# Designing a minibinder for an AAA family ATPase

The target, an AAA family ATPase from an Actinomycetes bacterium: MEESKLQKVYLVSGLPGSGKTHFSRKLAKQLKIEFLDFDDNLNDLISEHKKEFEELGAEEFLAKYSSLRYEELMKRVVEKLKTGVSLIACAPFTSQINDLILWEKLISPLKQFDPNPTLYWVSIPPALRKERLLKRSNIRDSQKLVDIDQYMTQVKQIPPVIDHIVIDGTD

The starting binder: PNKSIEDFGFDDDQREAVERFIELIENGEDVDFDDYTDEELQVIDRWAAANPSYGLYFQLYLYIYLSR

Here is the predicted structure of the unmutated complex.
Amino acid sequence: MEESKLQKVYLVSGLPGSGKTHFSRKLAKQLKIEFLDFDDNLNDLISEHKKEFEELGAEEFLAKYSSLRYEELMKRVVEKLKTGVSLIACAPFTSQINDLILWEKLISPLKQFDPNPTLYWVSIPPALRKERLLKRSNIRDSQKLVDIDQYMTQVKQIPPVIDHIVIDGTD
Amino acid sequence: PNKSIEDFGFDDDQREAVERFIELIENGEDVDFDDYTDEELQVIDRWAAANPSYGLYFQLYLYIYLSR
Repeated sequence: MEESKLQKVYLVSGLPGSGKTHFSRKLAKQLKIEFLDFDDNLNDLISEHKKEFEELGAEEFLAKYSSLRYEELMKRVVEKLKTGVSLIACAPFTSQINDLILWEKLISPLKQFDPNPTLYWVSIPPALRKERLLKRSNIRDSQKLVDIDQYMTQVKQIPPVIDHIVIDGTD
Repeated sequence: PNKSIEDFGFDDDQREAVERFIELIENGEDVDFDDYTDEELQVIDRWAAANPSYGLYFQLYLYIYLSR
């Protein structure tokens, strides 16, 4: 009987500009549980690797430490689950949602708490996603415009091959 | 050489936005661009362009903001 202390783990994924973080905040308020974000604790990571941050710059630094950031996120998830709570983890999960081996490796430490973690895929029409990304990219006065069409095609694909629930990211 | 905030001619709201950004960085705290208006972020961008160490942090958090 899985019941008396059933914990739930909610994993939230989505393309850039989809609204995955916004959905995670709403779900956390609705369920009265915490959410952990892949983007948390970046200053701690920078402090531990400040020379590399200064040498590589932001984009290369984030790319180099992507695997470690996923490991740290999942470690924090496990530590919270050990306290008996349910929680949400929000991240791109870019490679993991389309590779059953990588996905199983990612969620394996969670299964002692929730044998079947829920994956939410936050989705919006490409035109709205482009609009959101353009608005964000126009912040810089020096106006180094990102080629949004190229950016969207680099990360585009398709819903996860992993079982998931689709969330409308338009709101 | 960094320029002081006074050199930019910011009004009180603009100065507060820059100082909040600086404080978070100096305290080792994460920055969330969702907490700022577009106008505030443009002001911080001008500050960061003249202050290279903060410019690197601004660039990092801009990449994070784009990815959300």

All structures and binding outcomes here are computed predictions, not measurements.

## The hydrophobic patch around target F53

Q: Round 1 tries R46->M/L60->E. Binder R46 has no steady partner, while L60 rests against target I46, F53, A58 and L62. How does the pair fare?

A: It ranks far lower than the start and is dropped. No reliable bound structure emerges, but burying a carboxylate among nonpolar side chains is a plausible cause.

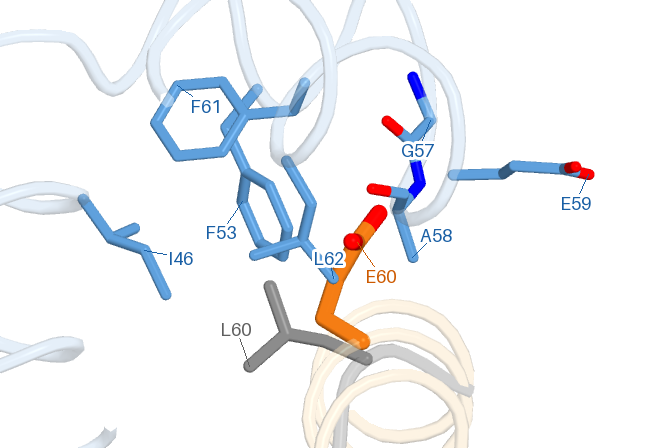
L60->E overlaid on the earlier pose near target I46, F53 and L62, with the old side chain gray, the new one orange and target residues blue. The close-ups each come from a single predicted structure, whose polar contacts are dashed; some don't hold up in repeat predictions, and the text doesn't count them.

Q: In round 2, binder Q42 lies against target I139, and binder Y57 against target I46 and F53. What does Q42->S/Y57->N do?

A: Predicted binding is far weaker, so the start remains the running best. S42 only grazes I139, and N57 has no lasting contact. Both smaller, polar residues probably leave hydrophobic surface uncovered.

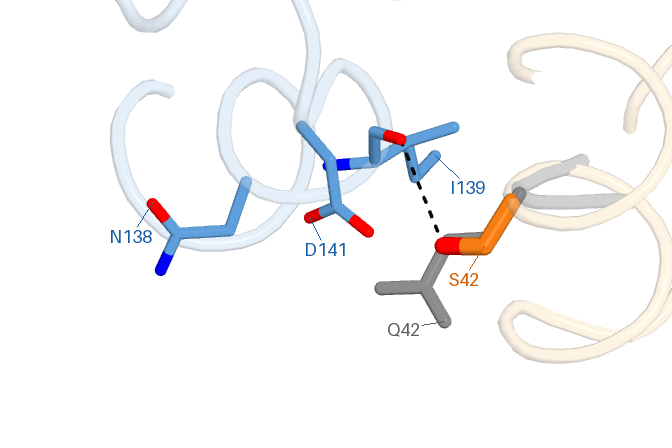
Q42->S beside target N138, I139 and D141.

## The face of the binder's third helix

Q: Round 3 makes Y63->V/L66->M. Binder Y63 touches target A58, E59 and L62, hydrogen-bonding to E59, while binder L66 meets target R136 and S137. What happens?

A: The design ranks higher and becomes the running best. V63 still touches E59 and L62, without the hydrogen bond. M66 extends the packing to target L133 and Y151, and its backbone hydrogen-bonds to R136 and Y151. Methionine's flexible reach may help, though either substitution could contribute.

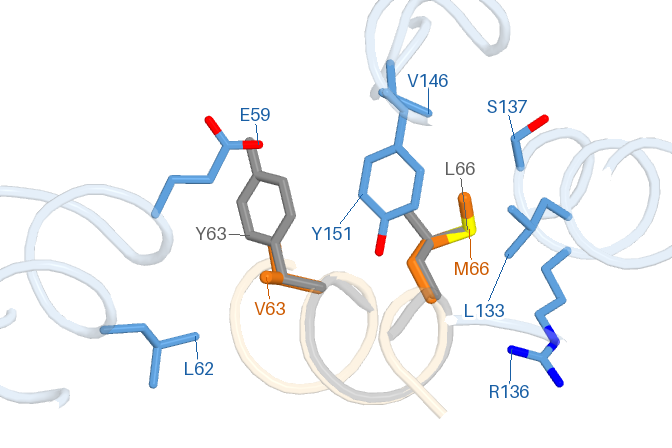
L66->M and Y63->V among target E59, L62, L133, R136 and Y151.

Q: Round 4 brings Q59->D/L62->Y/S67->D. Binder Q59 touches target A58 and hydrogen-bonds to target R140, which binder L62 also contacts. The backbone of binder S67 bonds to target K20. Where does this rank?

A: Higher, and all three carry forward. D59 forms a salt bridge with R140, Y62 spreads across target S137, I139 and R140, and D67 adds hydrogen bonding to target Y151. Charge pairing and a broader aromatic surface may share the credit.

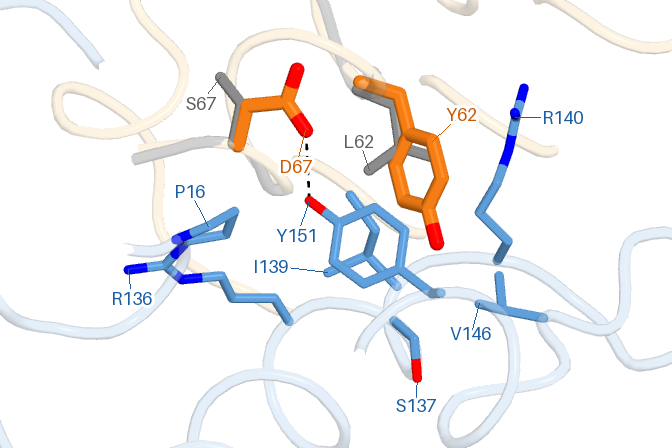
L62->Y and S67->D near target S137, I139, R140 and Y151.

Q: Binder L60 now contacts target L42, I46, F53 and L62, and binder I64 contacts target D39, L42 and L62. What comes of L60->A/I64->L in round 5?

A: Predicted binding is stronger, giving a new running best. A60 touches only F53, L64 keeps the same partners, and binder Y61 settles against target L42. Reduced contact at 60 does not explain a gain, though a smaller residue might let the helix seat more comfortably.

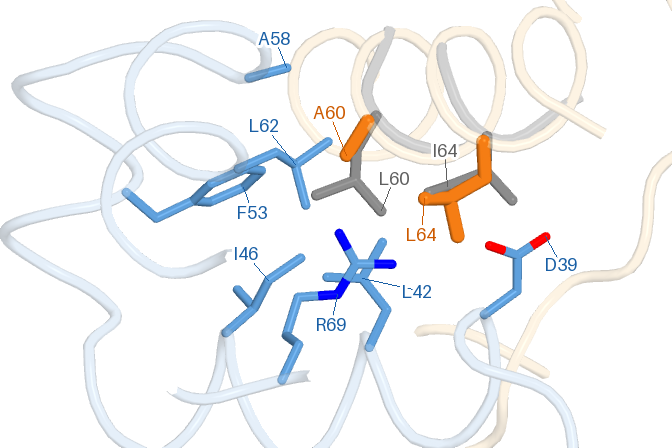
L60->A and I64->L facing target D39, L42, F53 and L62.

Q: Round 6 tests D34->N/A60->R/Y65->E. Binder D34 pairs with target R25, and binder A60 touches target F53. Binder Y65 lies on target R136 and I139, its backbone bonding to R136. What is the result?

A: The variant ranks far lower and is discarded. It cannot be placed confidently on the target, so the cause is uncertain. Removing a salt bridge and putting charges at two packing positions could each hurt.

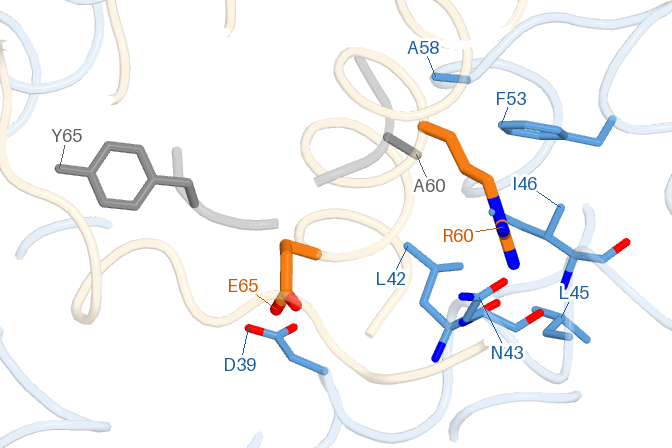
A60->R and Y65->E superimposed on the earlier pose, with target L42, I46 and F53.

## Around target R136 to R140 and the binder's tail

Q: Round 7 is Y65->I/R68->E. Binder Y65 covers target R136 and I139. Binder R68 forms a salt bridge with target D39, touches T21, sits near the like-charged R25, and bonds through its backbone to G17 and R136. How does the design respond?

A: Predicted binding is weaker, and neither substitution stays. I65 keeps its backbone bond but loses the ring's packing. E68 gains hydrogen bonds to target K20 and T21 while giving up D39 and R136, which may be a poor trade.

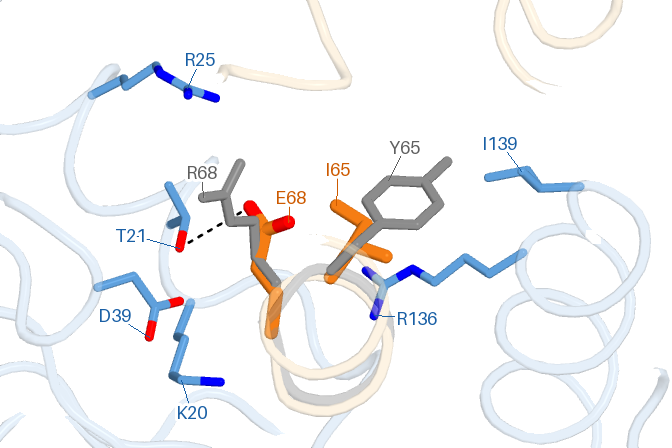
R68->E and Y65->I with target K20, T21, D39, R136 and I139.

Q: What about D38->F/D45->Q/Y61->M in round 8? Binder D38 and D45 form salt bridges with target K135 and R140, respectively. Binder Y61 touches target L42 and hydrogen-bonds to the N43 backbone.

A: This ranks lower and is set aside. F38 lies against target K135, N138 and I139, and Q45 still touches R140, but both salt bridges vanish. M61 merely brushes L42 and N43. The added packing apparently cannot cover these losses.

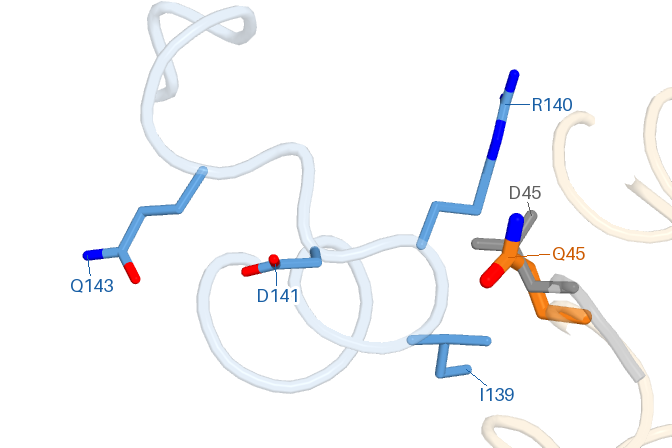
D45->Q beside target I139, R140 and D141.

Q: Round 9 combines A60->F/R68->Q. Binder A60 touches only target F53, while binder R68 reaches target G17, T21, D39 and R136. Which way does it go?

A: Predicted binding is much weaker, and the running best holds. F60 contacts target L42, I46, F53, A58, F61 and L62, while Q68 retains only the backbone bond to G17. More contact need not mean a better fit: the ring may crowd the helix, the loosened tail may be costly, or both.

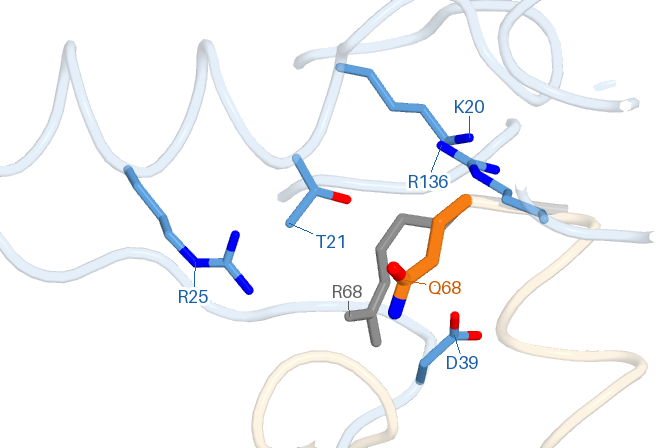
R68->Q near target T21, R25, D39 and R136.

Q: Binder Q42 touches target I139 and hydrogen-bonds to the N138 backbone, and binder L64 meets target D39, L42 and L62. What follows from Q42->R/L64->I in round 10?

A: The rank is about the same, so nothing is adopted. R42 reproduces glutamine's contacts, and I64 loses only target L62. Since restoring isoleucine seems harmless, alanine 60 may have driven round 5's gain, although Q42->R clouds the comparison.

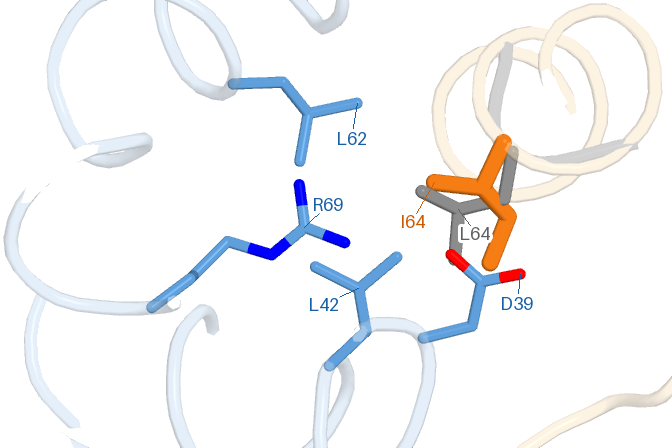
L64->I against target D39, L42 and L62.

Q: Round 11 tries F58->Y/Y65->D. Binder F58 leans on target R140, and binder Y65 on target R136 and I139. How does it compare?

A: It ranks lower and is not kept. Y58 shifts to target S137 and N138. D65 gains a salt bridge to R136 but loses I139 and its backbone bond, and neighboring binder M66 loses its backbone bonds too. The charge pair probably cannot replace the ring's support of this stretch.

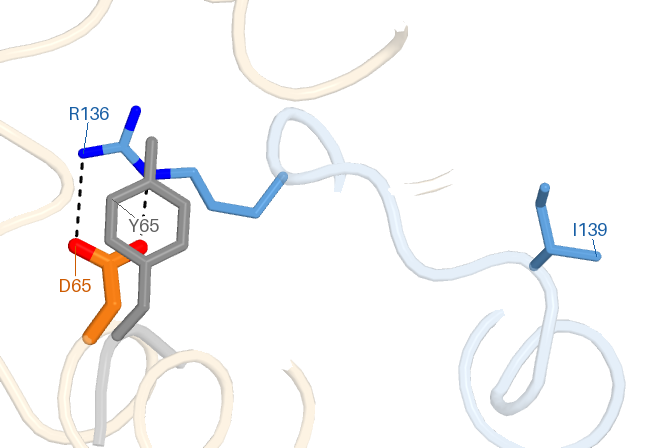
Y65->D next to target R136 and I139.

Q: Round 12 makes D38->E/F58->Y/Y65->F. Binder D38 contacts target K135 and I139, while the binder's F58 and Y65 rings cover target R140, R136 and I139. What is the effect?

A: Predicted binding is essentially unchanged, as is the running best. E38 keeps the K135 salt bridge, Y58 stays on R140, and F65 preserves tyrosine's contacts. The ring at 65 seems to matter more than its hydroxyl, and tolerance of Y58 here points to D65 as round 11's likelier problem.

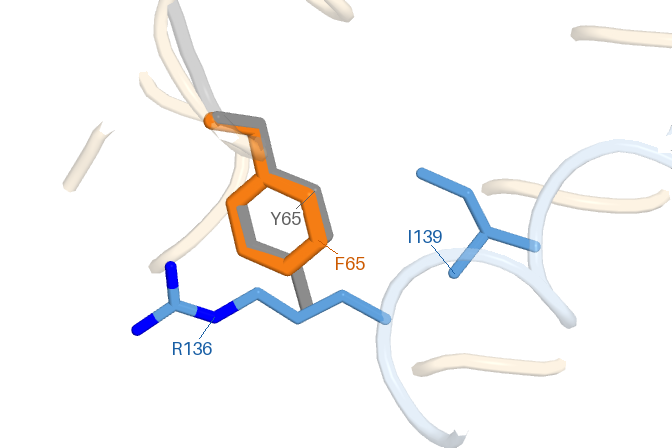
Y65->F next to target R136 and I139.

## The acidic loop and the helices beside it

Q: Round 13 introduces D30->V/Y62->V/M66->Q. Binder D30 hydrogen-bonds to the target backbone from N41 to N43. Binder Y62 covers target S137, I139 and R140, and binder M66 meets target L133, R136, S137 and Y151. Where does this land?

A: Far lower, and it is dropped. V30 just touches target D40, as its side chain cannot hydrogen-bond. V62 keeps only R140, and Q66 skims its surroundings. Any of these losses could contribute.

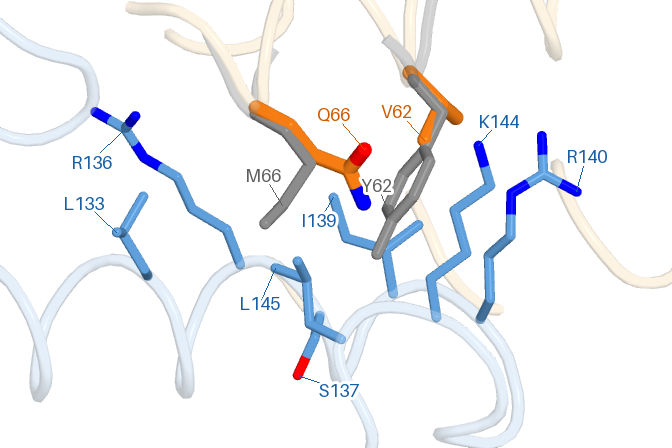
M66->Q and Y62->V among target L133, R136, S137, I139 and R140.

Q: Binder D34 pairs with target R25, and binder Y62 supplements its packing with a hydrogen bond to the target S137 backbone. What does round 14's D34->E/Y62->F do?

A: It ranks about level with the running best, which stays. E34 maintains the salt bridge, and F62 covers the same residues without the hydrogen bond. Charge at 34 and a ring at 62 appear sufficient.

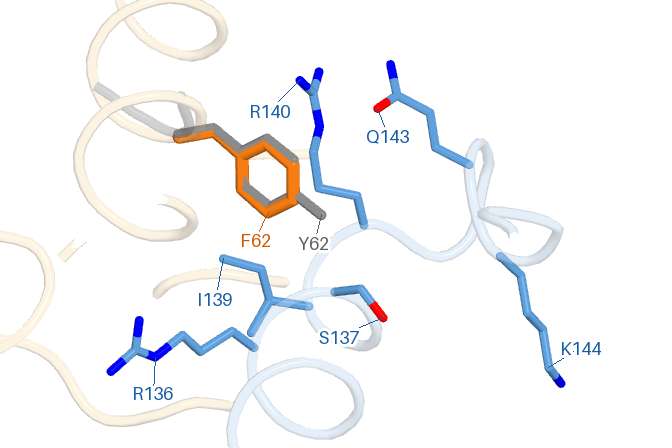
Y62->F beside target S137, I139 and R140.

Q: Round 15 tests I25->V/D45->F/D67->P. The binder's I25 backbone bonds to target N43, its D45 pairs with target R140, and its D67 hydrogen-bonds to target K20 and Y151. How does the trio fare?

A: Predicted binding is far weaker, and the trio is rejected. With no dependable bound model, contacts cannot explain why. F45 removes a charge partner for R140, and proline may distort the helix end.

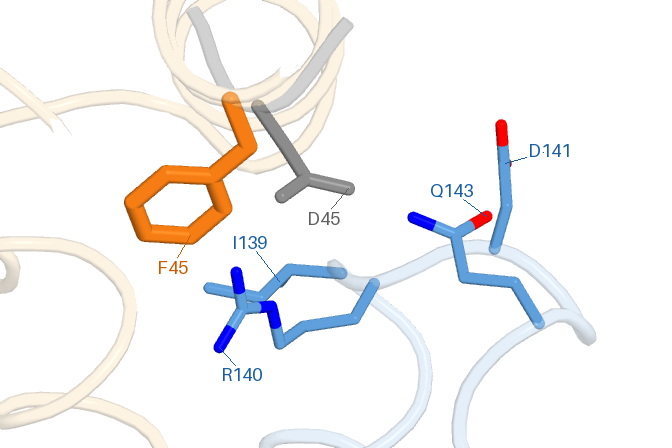
D45->F placed on the earlier pose near target I139, R140 and D141.

## The surface near target D39 and L42

Q: Round 16 is L64->T/M66->R. Binder L64 touches target D39, L42 and L62, while binder M66 sits among target L133, R136, S137 and Y151. What happens?

A: The rank hardly moves, and neither is retained. T64 touches only D39. R66 keeps contact with R136 and Y151 and adds a salt bridge to target E59, while binder R68 loses its bridge to D39. Gains and losses may cancel.

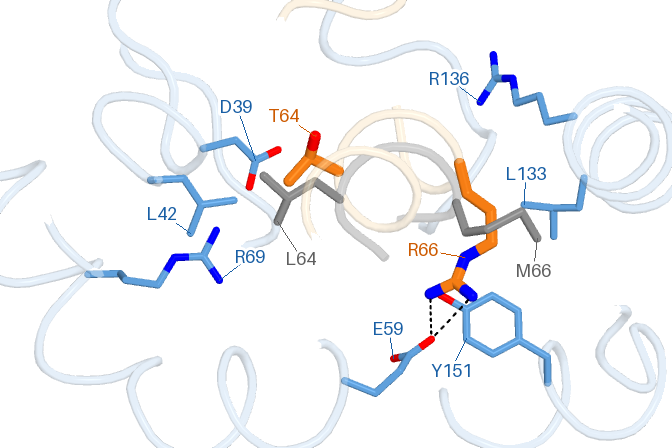
M66->R and L64->T with target D39, E59, R136 and Y151.

Q: Round 17 brings E19->R/E29->K/L64->V. Binder E19 has no regular target partner, binder E29 bonds through its backbone to target N43, and binder L64 meets target D39, L42 and L62. What is the outcome?

A: Predicted binding is about the same, leaving the running best in place. R19 also lacks a steady contact, and K29 keeps the backbone bond, which likely explains why both charge reversals are tolerated. V64 touches only D39, again suggesting a permissive position.

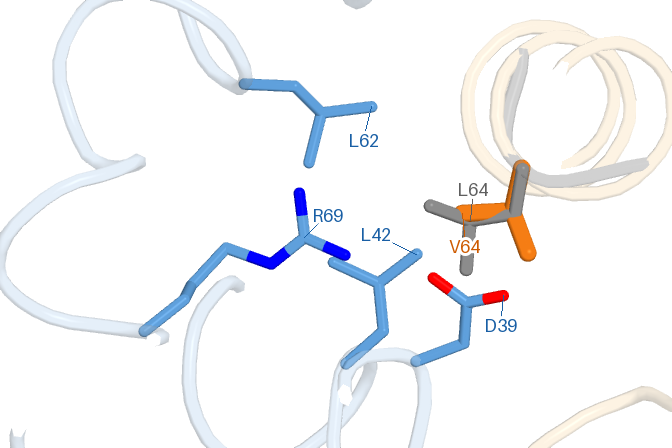
L64->V facing target D39, L42 and L62.

## The whole interface

The overall best is the round 5 design, carrying Q59->D/L60->A/L62->Y/Y63->V/I64->L/L66->M/S67->D. It ranks far higher than the start, and its interface is confidently predicted.

Its sequence: PNKSIEDFGFDDDQREAVERFIELIENGEDVDFDDYTDEELQVIDRWAAANPSYGLYFDAYYVLYMDR

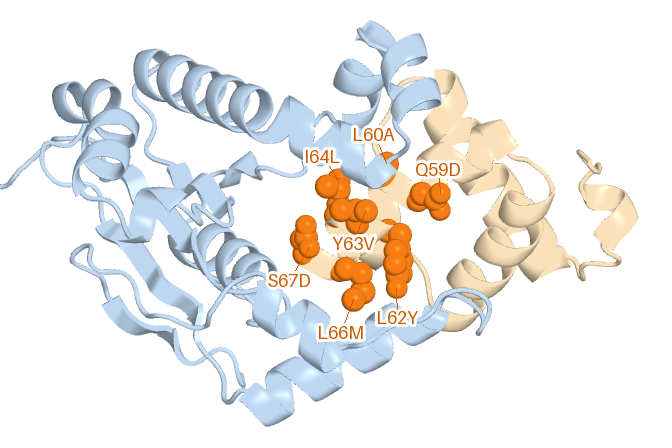
The final complex, with the target pale blue, the binder pale orange and side chains that differ from the start as orange spheres.

The predictions favor a binder that covers the target's R136 to R140 stretch with aromatic rings, either tyrosine or phenylalanine, at binder positions 62 and 65. At 66 they favor a long side chain that reaches target Y151, with methionine retained and arginine tolerated. Facing the target's F53 patch, they favor keeping binder Y57 alongside a small alanine at 60. Binder position 64 accepts leucine, isoleucine, valine or threonine.

Around this core, the preferred models place acids at binder 34, 38, 45 and 59, opposite target R25, K135 and R140. They also keep binder D30 against the target's N41 to N43 backbone, binder D67 near target Y151, and binder R68 beside target D39.

The predictions disfavor designs with charge or a bulky ring at 60, non-aromatic residues at 65, valine at 30 and 62, a neutral residue at 45, proline at 67, or glutamate or glutamine at 68. Each was tested alongside other substitutions, so these individual preferences remain inferences.